Side-chain edits in a minibinder against LprG

The target is LprG, a lipoarabinomannan carrier protein from Mycolicibacterium hassiacum. The site is made mostly of strands and loops, with a short stretch of helix.

Target sequence: CSKSEESTATDLPDAATLLQQSAETTRGESSVHLLLRTTGELEELPIHSLEGDLTNTPAVAAEGKTTVTVMGQKVEDMPFVVADGDLYAALFGDAISLIGPAADIYDVGAILDPERGLANVLSNFSDAKSVDREKVNDVETVKITGKVSADAVNRIAPQLAVQDAVGGTAWIADGGDHELVQVQLEPRDGVTVTMTLSDWGKPVTVTKPAA

Starting binder, 63 residues: SKNKPPPSKEVLRIARELKEHLKKTKDPKLKKRLIAFLRYLLENYSSPDAPDIKKAIREAENQ

Predicted starting complex, target first:
């Protein structure tokens, strides 16, 4: 059938071009709302989920809630703050108190860092292919599959300590500035780390907890 | 078994916070969590304050 609608169903943007555009947009962003979820056995990064607001302006800061395994116990929906490189959390009770350096668990400052974070991940896909259009959080996206270099994975999540390129999927907004909407990494079979991103550029103010 | 590492200064501080909060809490769910954390530290670190940790657990369990 000559007008079988092939062009309307399969006219997907070039993956490398879209990844580059999204990396540039992401590199220019100073704040985001993050939902992180993991599946499978991932003891080296014991964050089951995290939802929060991140900023690098005027300095790296974050606040939200996380479900995490700490000292052998799963702690659900634990409120946290990251400020001045320190992690504060409601670990000992309802009050948020100093836990220690954020990097001892995970440095959330990496996510928005132009050289360690999501922009770097988007710049380091190989074998990238646009495979579908899909709505994510009510945003029309282009779904791109490929591999993310071990170096890029280890910069955003050094705890993973991967030796080889990792399976990766990116969902990039089909229009506008091509904001990254979601990225999923598969560091090994049966294990995923998924970051869903929204409210790019929305001002975030984090108040450091009292000492 | 006997090859437990010594605790870092951060682990020692966390152990102290756990003991202090355990002494003060009346919430049974929080008490259970804090006891579980302290037991984890006993099993995973060769802590110089292990006797104090064991005492805090015993006192909390007698309430």
């Amino acid at each position: 059938c000559s007008k079988s609608e092939e062009s309307t169903a399969t006219d997907l943007p070039d993956a490398a071009t879209l990844l580059q555009q999204s990396a540039e947009t992401t590199r220019g962003e100073s704040s985001v709302h993050l939902l992180l979820r993991t599946t499978g056995e991932l003891e080296e990064l014991p964050i089951h989920s995290l939802e929060g607001d991140l900023t690098n302006t005027p300095a790296v800061a974050a606040e939200g809630k996380t479900t995490v395994t700490v000292m052998g116990q799963k702690v659900e929906d634990m409120p946290f703050v990251v400020a001045d490189g320190d992690l504060y959390a409601a670990l000992f009770g309802d009050a948020i108190s100093l836990i220690g350096p954020a990097a001892d668990i995970y440095d959330v400052g990496a996510i928005l860092d132009p050289e360690r974070g999501l922009a770097n991940v988007l710049s380091n896909f190989s074998d990238a292919k646009s495979v579908d259009r899909e709505k994510v959080n009510d945003v029309e996206t282009v779904k791109i599959t490929g591999k993310v270099s071990a170096d890029a994975v280890n910069r955003i999540a050094p705890q993973l300590a991967v030796q080889d390129a990792v399976g990766g999927t990116a969902w990039i907004a089909d229009g506008g500035d091509h904001e990254l909407v979601q990225v999923q990494l598969e560091p090994r079979d049966g294990v995923t780390v998924t970051m869903t991103l929204s409210d790019w550029g929305k001002p975030v103010t984090v108040t450091k907890p009292a000492a | 078994s006997k090859n437990k590492p010594p605790p870092s200064k951060e682990v020692l501080r966390i152990a102290r916070e756990l003991k202090e909060h355990l002494k003060k809490t009346k919430d049974p769910k929080l008490k259970k969590r804090l006891i579980a954390f302290l037991r984890y530290l006993l099993e995973n670190y060769s802590s110089p304050d292990a006797p104090d940790i064991k005492k805090a657990i015993r006192e909390a369990e007698n309430q």

All structures and binding effects here are computed, and none has been tested by experiment. Each variant edits the working design, meaning the best binder so far.

Variant 1. Is a variant with glutamate 17 to methionine, glutamate 43 to aspartate and proline 51 to glutamate predicted to bind worse than the starting design? Result: Yes, far worse. Met17 still lies against target Phe92, but binder Ile14 leaves that ring. Binder Arg13 trades hydrogen bonds to the backbone of target Leu98 and Ile99 for a salt bridge with Asp104. Positions 43 and 51 make no lasting contact, though they could matter indirectly.

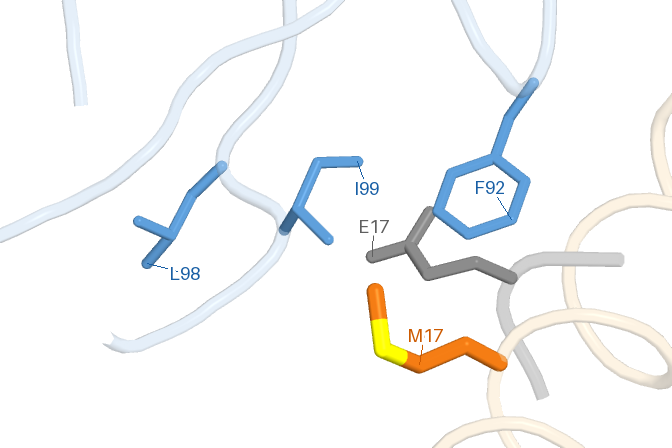
Glutamate 17 to methionine, old side chain gray and new orange, with target Phe92, Leu98 and Ile99 in blue. These views use one predicted model apiece and draw its polar contacts as dashes; only those that persist from model to model count as bonds in the text.

Variant 2. Is the interaction likely to be reinforced by lysine 9 to proline, glutamate 17 to lysine and phenylalanine 37 to isoleucine? Result: No, it is predicted to be badly undermined. No reliable pose emerges, so contacts cannot explain the loss. Proline may disturb the first helix, and position 17 reverses its charge.

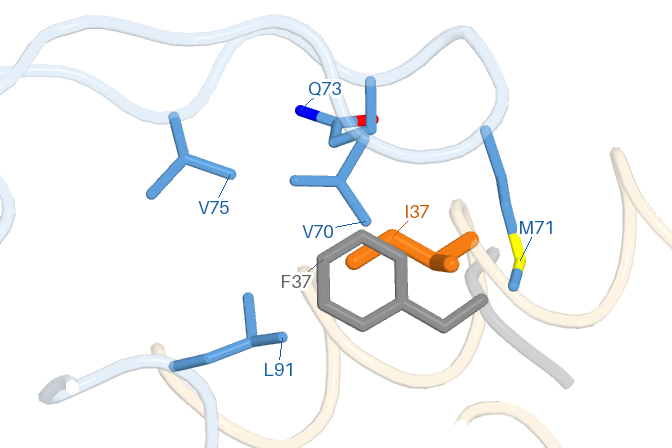
Phenylalanine 37 to isoleucine, with target Met71, Gln73 and Leu91.

Variant 3. What's the binding verdict on arginine 13 to tryptophan, alanine 36 to lysine and tyrosine 40 to tryptophan? Result: Unfavorable, with weaker predicted binding. Lys36 and Trp40 keep their predecessors' partners. Trp13 gives up arginine's bonds to the target backbone and settles against target Phe92, which binder Ile14 no longer touches. That exchange may be the cost.

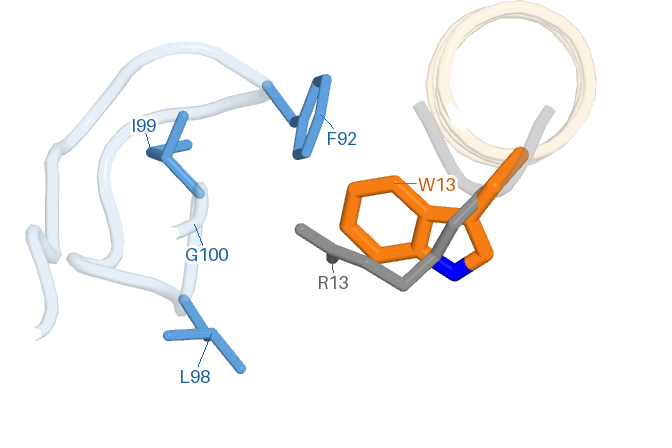
Arginine 13 to tryptophan, with target Phe92, Leu98 and Ile99.

Variant 4. Do isoleucine 14 to methionine, phenylalanine 37 to leucine and tyrosine 40 to histidine strengthen the binder's hold? Result: No, predicted binding gets much weaker. All three original side chains touch target Met71, so reshaping them together may spoil its hydrophobic surroundings. The new pose is too uncertain to tell.

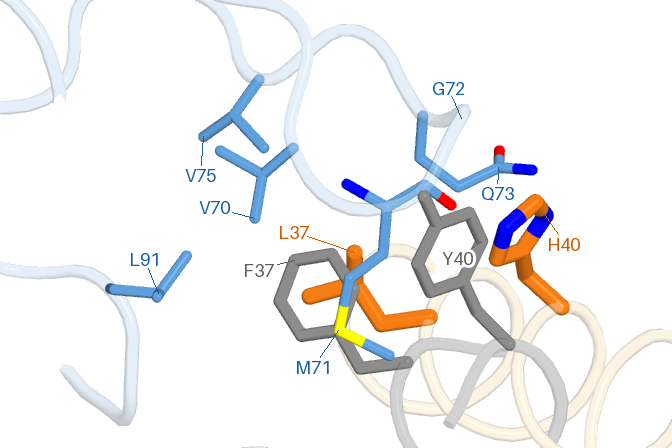
Phenylalanine 37 to leucine and tyrosine 40 to histidine, with target Met71, Gly72 and Gln73.

Variant 5. What would you expect leucine 18 to serine and phenylalanine 37 to isoleucine to do to binding? Result: Probably strengthen it, and both edits enter the working design on that prediction. Ser18 leaves target Met71 and only grazes Phe92, while Ile37 keeps target Met71 and Leu91. Binder Glu10, Val11 and Leu34 now reach target Pro101, Met71 and Phe92 respectively, suggesting that smaller side chains let both helices settle. Ile37 also appears in variant 2, so its company matters.

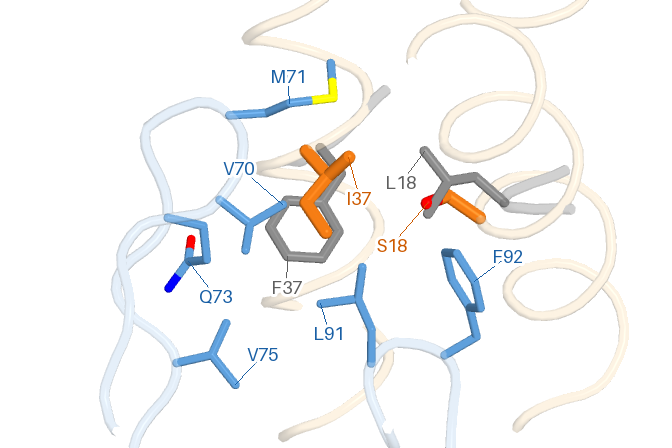
Phenylalanine 37 to isoleucine and leucine 18 to serine, with target Met71, Leu91 and Phe92.

Variant 6. Is a variant with glutamate 17 to valine, serine 18 to tryptophan and arginine 33 to leucine predicted to bind worse than the working design? Result: Yes, far worse. With no trustworthy pose, explanations are tentative. Leucine cannot reproduce Arg33's hydrogen bonds to the backbone of target Ala90 and Leu91, and tryptophan may crowd target Phe92.

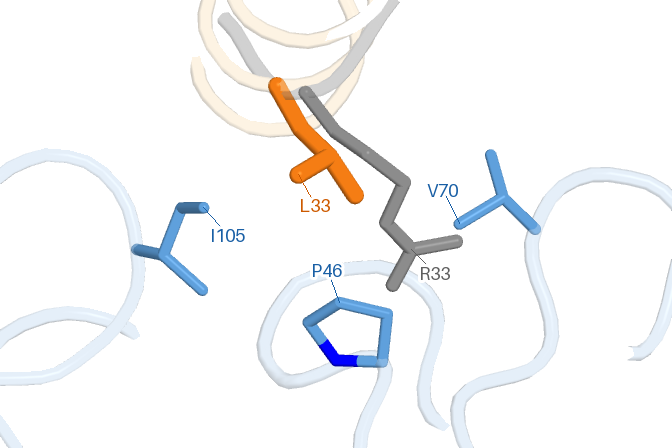
Arginine 33 to leucine, the old binder overlaid on the new pose, with target Pro46, Val70 and Ile105.

Variant 7. Is the interaction likely to be reinforced by arginine 13 to leucine, histidine 21 to methionine and isoleucine 37 to tryptophan? Result: No, it is predicted to be undermined. Trp37 touches more of the target and bonds to the backbone of Val70. However, Leu13 loses the hydrogen bond to target Ile99, and Met21 nearly lets go of target Phe92. Broader contact at one position need not improve the whole.

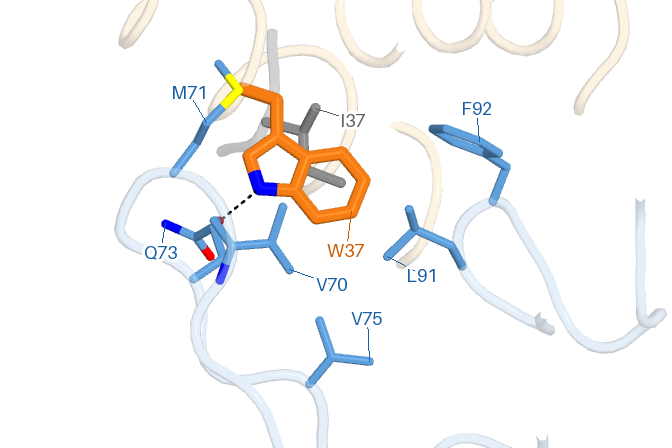
Isoleucine 37 to tryptophan, with target Val70, Met71 and Phe92.

Variant 8. What's the binding verdict on valine 11 to tyrosine, histidine 21 to glutamate and isoleucine 37 to methionine? Result: Indifferent, with no real change predicted, so the working design stands. Tyr11 and Met37 still meet target Met71, and Glu21 still meets target Phe92. Small gains and losses elsewhere may cancel.

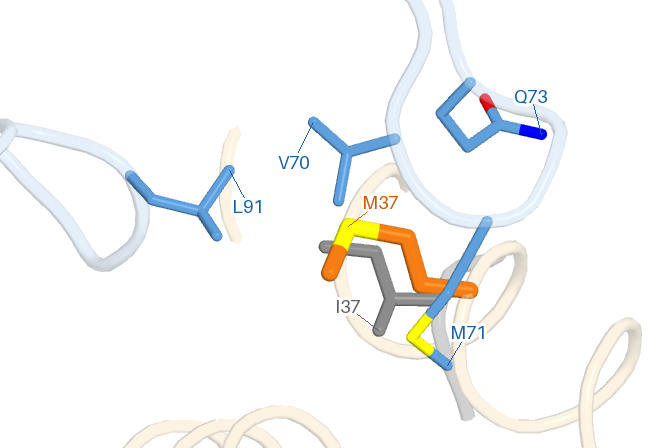
Isoleucine 37 to methionine, with target Met71, Gln73 and Leu91.

Variant 9. Do glutamate 10 to lysine, glutamate 17 to histidine and histidine 21 to glycine strengthen the binder's hold? Result: No, predicted binding gets much weaker. Lys10 replaces a like-charge pairing with target Asp104 by a bond to its backbone, and His17 keeps target Phe92. But Gly21 hardly reaches that ring, and binder Val11 and Ile37 lose target Met71 and Leu91 respectively. Glycine may also loosen the helix.

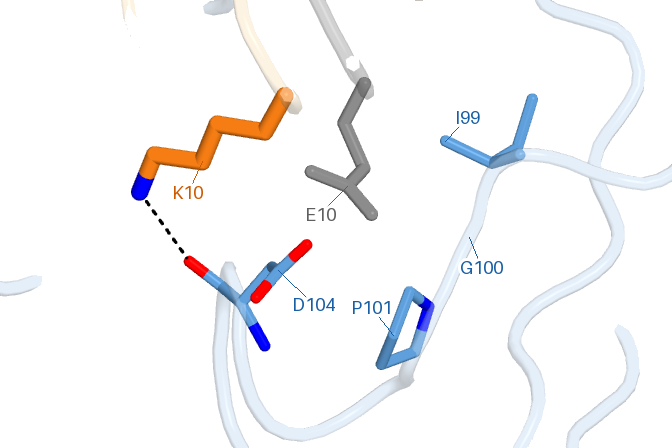
Glutamate 10 to lysine, with target Pro101 and Asp104.

Variant 10. What would you expect from glutamate 10 to isoleucine, leucine 41 to phenylalanine and glutamate 43 to aspartate? Result: Stronger predicted binding, and all three edits are kept. Ile10 rests against target Ile99, Asp104 and Ile105, plausibly replacing charge repulsion with hydrophobic packing. Phe41 stays on target Met71, and Asp43 has no steady partner. No edit's contribution is isolated.

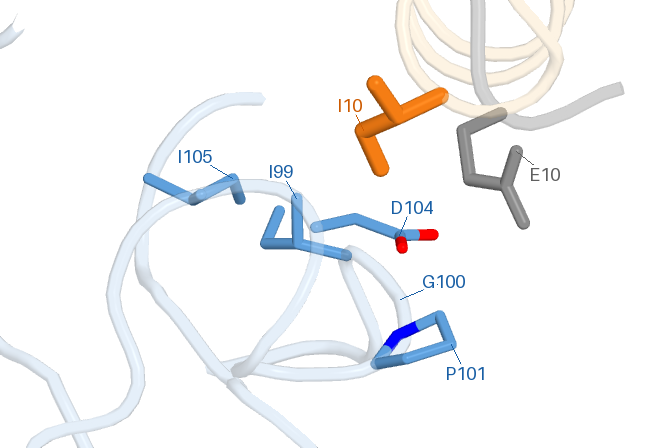
Glutamate 10 to isoleucine, with target Ile99, Asp104 and Ile105.

Variant 11. Is a variant with isoleucine 14 to methionine, leucine 30 to asparagine and isoleucine 37 to tryptophan predicted to bind worse than the working design? Result: Yes, far worse. The binder cannot be placed with confidence. The original side chains together cover target Met71 and Phe92, so changing their shape and polarity may disrupt the fit to both loops.

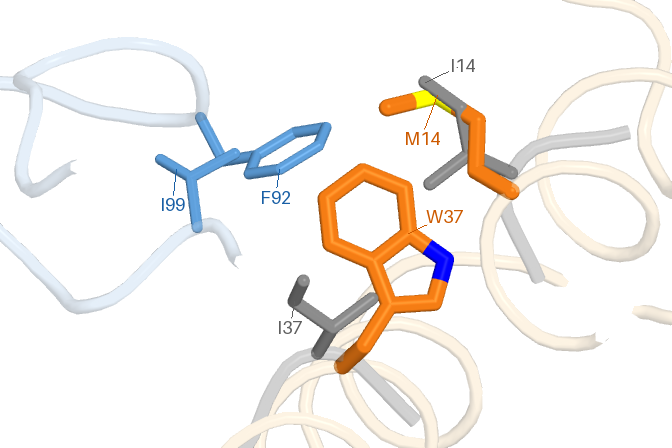
Isoleucine 37 to tryptophan and isoleucine 14 to methionine, the old binder overlaid on the new pose, with target Phe92 and Ile99.

Variant 12. Is the interaction likely to be reinforced by leucine 30 to arginine and tyrosine 40 to asparagine? Result: No, it is predicted to weaken. Arg30 adds a salt bridge with target Asp94, and both new residues bond to the target backbone. Yet position 40 loses target Gly72, and binder Ile10 loses target Ile105. The polar gains may not repay lost packing and the cost of shedding water.

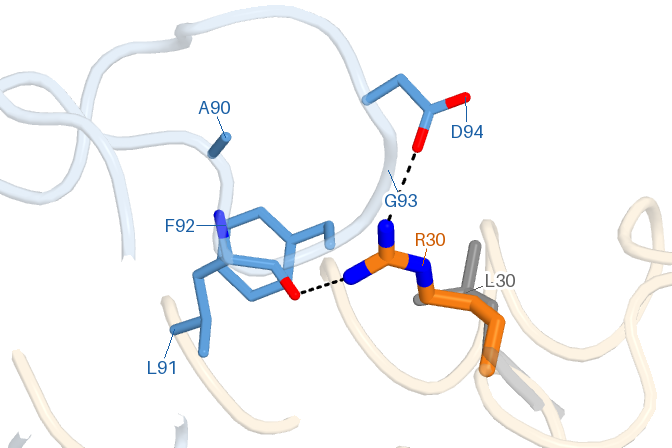
Leucine 30 to arginine, with target Leu91, Phe92 and Asp94.

Variant 13. What's the binding verdict on isoleucine 37 to leucine and tyrosine 40 to threonine? Result: Unfavorable, with much weaker predicted binding. Leu37 shifts from target Met71 to Val70, and the short Thr40 misses target Gly72. Binder Arg13, Ile14 and Arg33 also lose contacts, suggesting that the disturbance spreads across both helices.

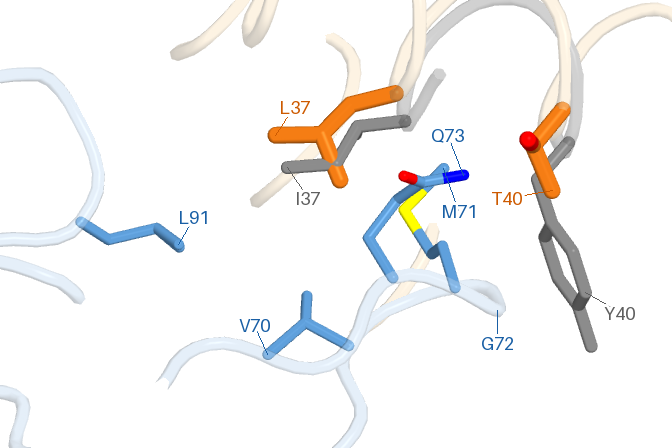
Isoleucine 37 to leucine and tyrosine 40 to threonine, with target Val70, Met71 and Gly72.

Variant 14. Do tyrosine 40 to phenylalanine and phenylalanine 41 to tyrosine strengthen the binder's hold? Result: No, predicted binding stays roughly level, and neither edit is kept. Both rings retain target Met71, and Phe40 retains target Gly72, so the hydroxyl at position 40 appears dispensable.

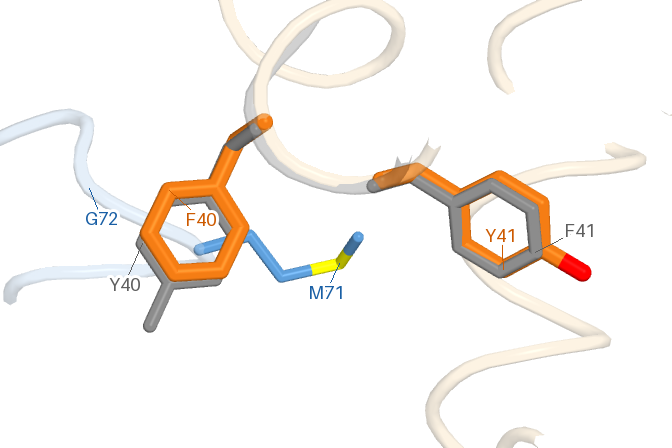
Tyrosine 40 to phenylalanine and phenylalanine 41 to tyrosine, with target Met71 and Gly72.

Variant 15. What would you expect from valine 11 to asparagine, alanine 36 to glycine and alanine 56 to valine? Result: Slightly stronger predicted binding, so all three join the working design. Position 11 still touches target Met71, position 36 still only brushes the target, and position 56 has no steady contact. The contacts do not explain this small gain.

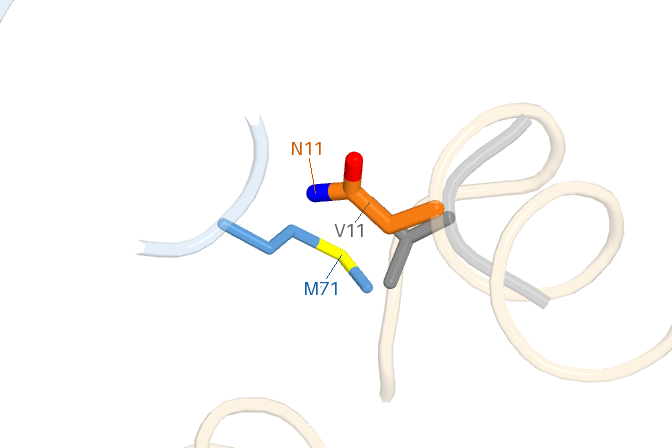
Valine 11 to asparagine, with target Met71.

Variant 16. Is a variant with asparagine 11 to isoleucine, isoleucine 14 to methionine and arginine 33 to tyrosine predicted to bind worse than the working design? Result: Yes, far worse. Positions 11 and 14 keep their partners. Tyr33 bonds to the backbone of target Leu91 but no longer Ala90, and binder Leu30 and Leu34 lose target Phe92, suggesting a poorer fit along that loop.

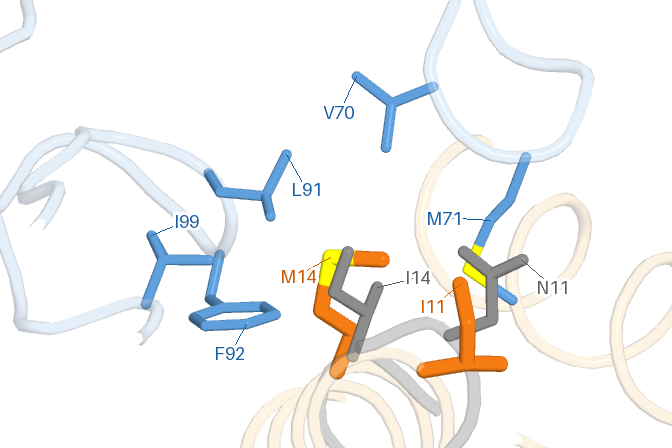
Isoleucine 14 to methionine and asparagine 11 to isoleucine, with target Met71, Phe92 and Ile99.

The best design overall is variant 15, which also carries the edits of variants 5 and 10. Its modelled interface is confident, and it is predicted to bind far better than the start.

Final binder: SKNKPPPSKINLRIARESKEHLKKTKDPKLKKRLIGILRYFLDNYSSPDAPDIKKVIREAENQ

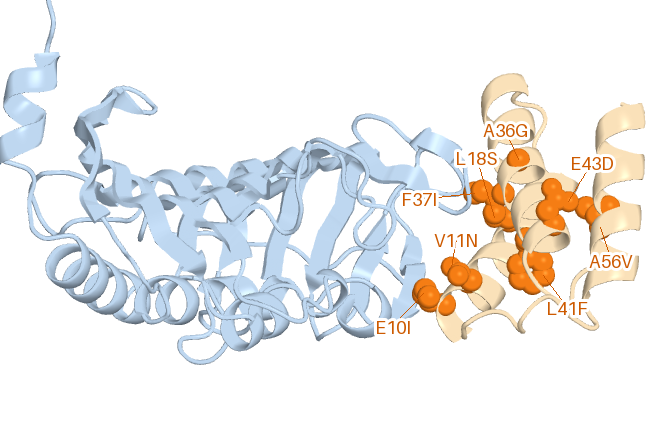
The final complex, target pale blue and binder pale orange, with side chains that differ from the start as orange spheres.

The predictions favor a binder that surrounds target Met71 and Phe92 with mostly hydrophobic side chains. Binder Ile14 spans both. Leu30 and Leu34 flank Phe92, helped by Glu17 and His21, while a medium-sized residue at 37 and aromatic rings at 40 and 41 cover Met71. The favored design also has a hydrophobic residue at 10, a small one at 18, and arginines at 13 and 33 that bond to the target backbone.

The changes to avoid are replacing either arginine, removing the ring at 40, and placing methionine at 14, glycine at 21 or tryptophan at 37. Each appears only in variants predicted to bind worse, though always alongside other edits, so its individual cost remains an inference.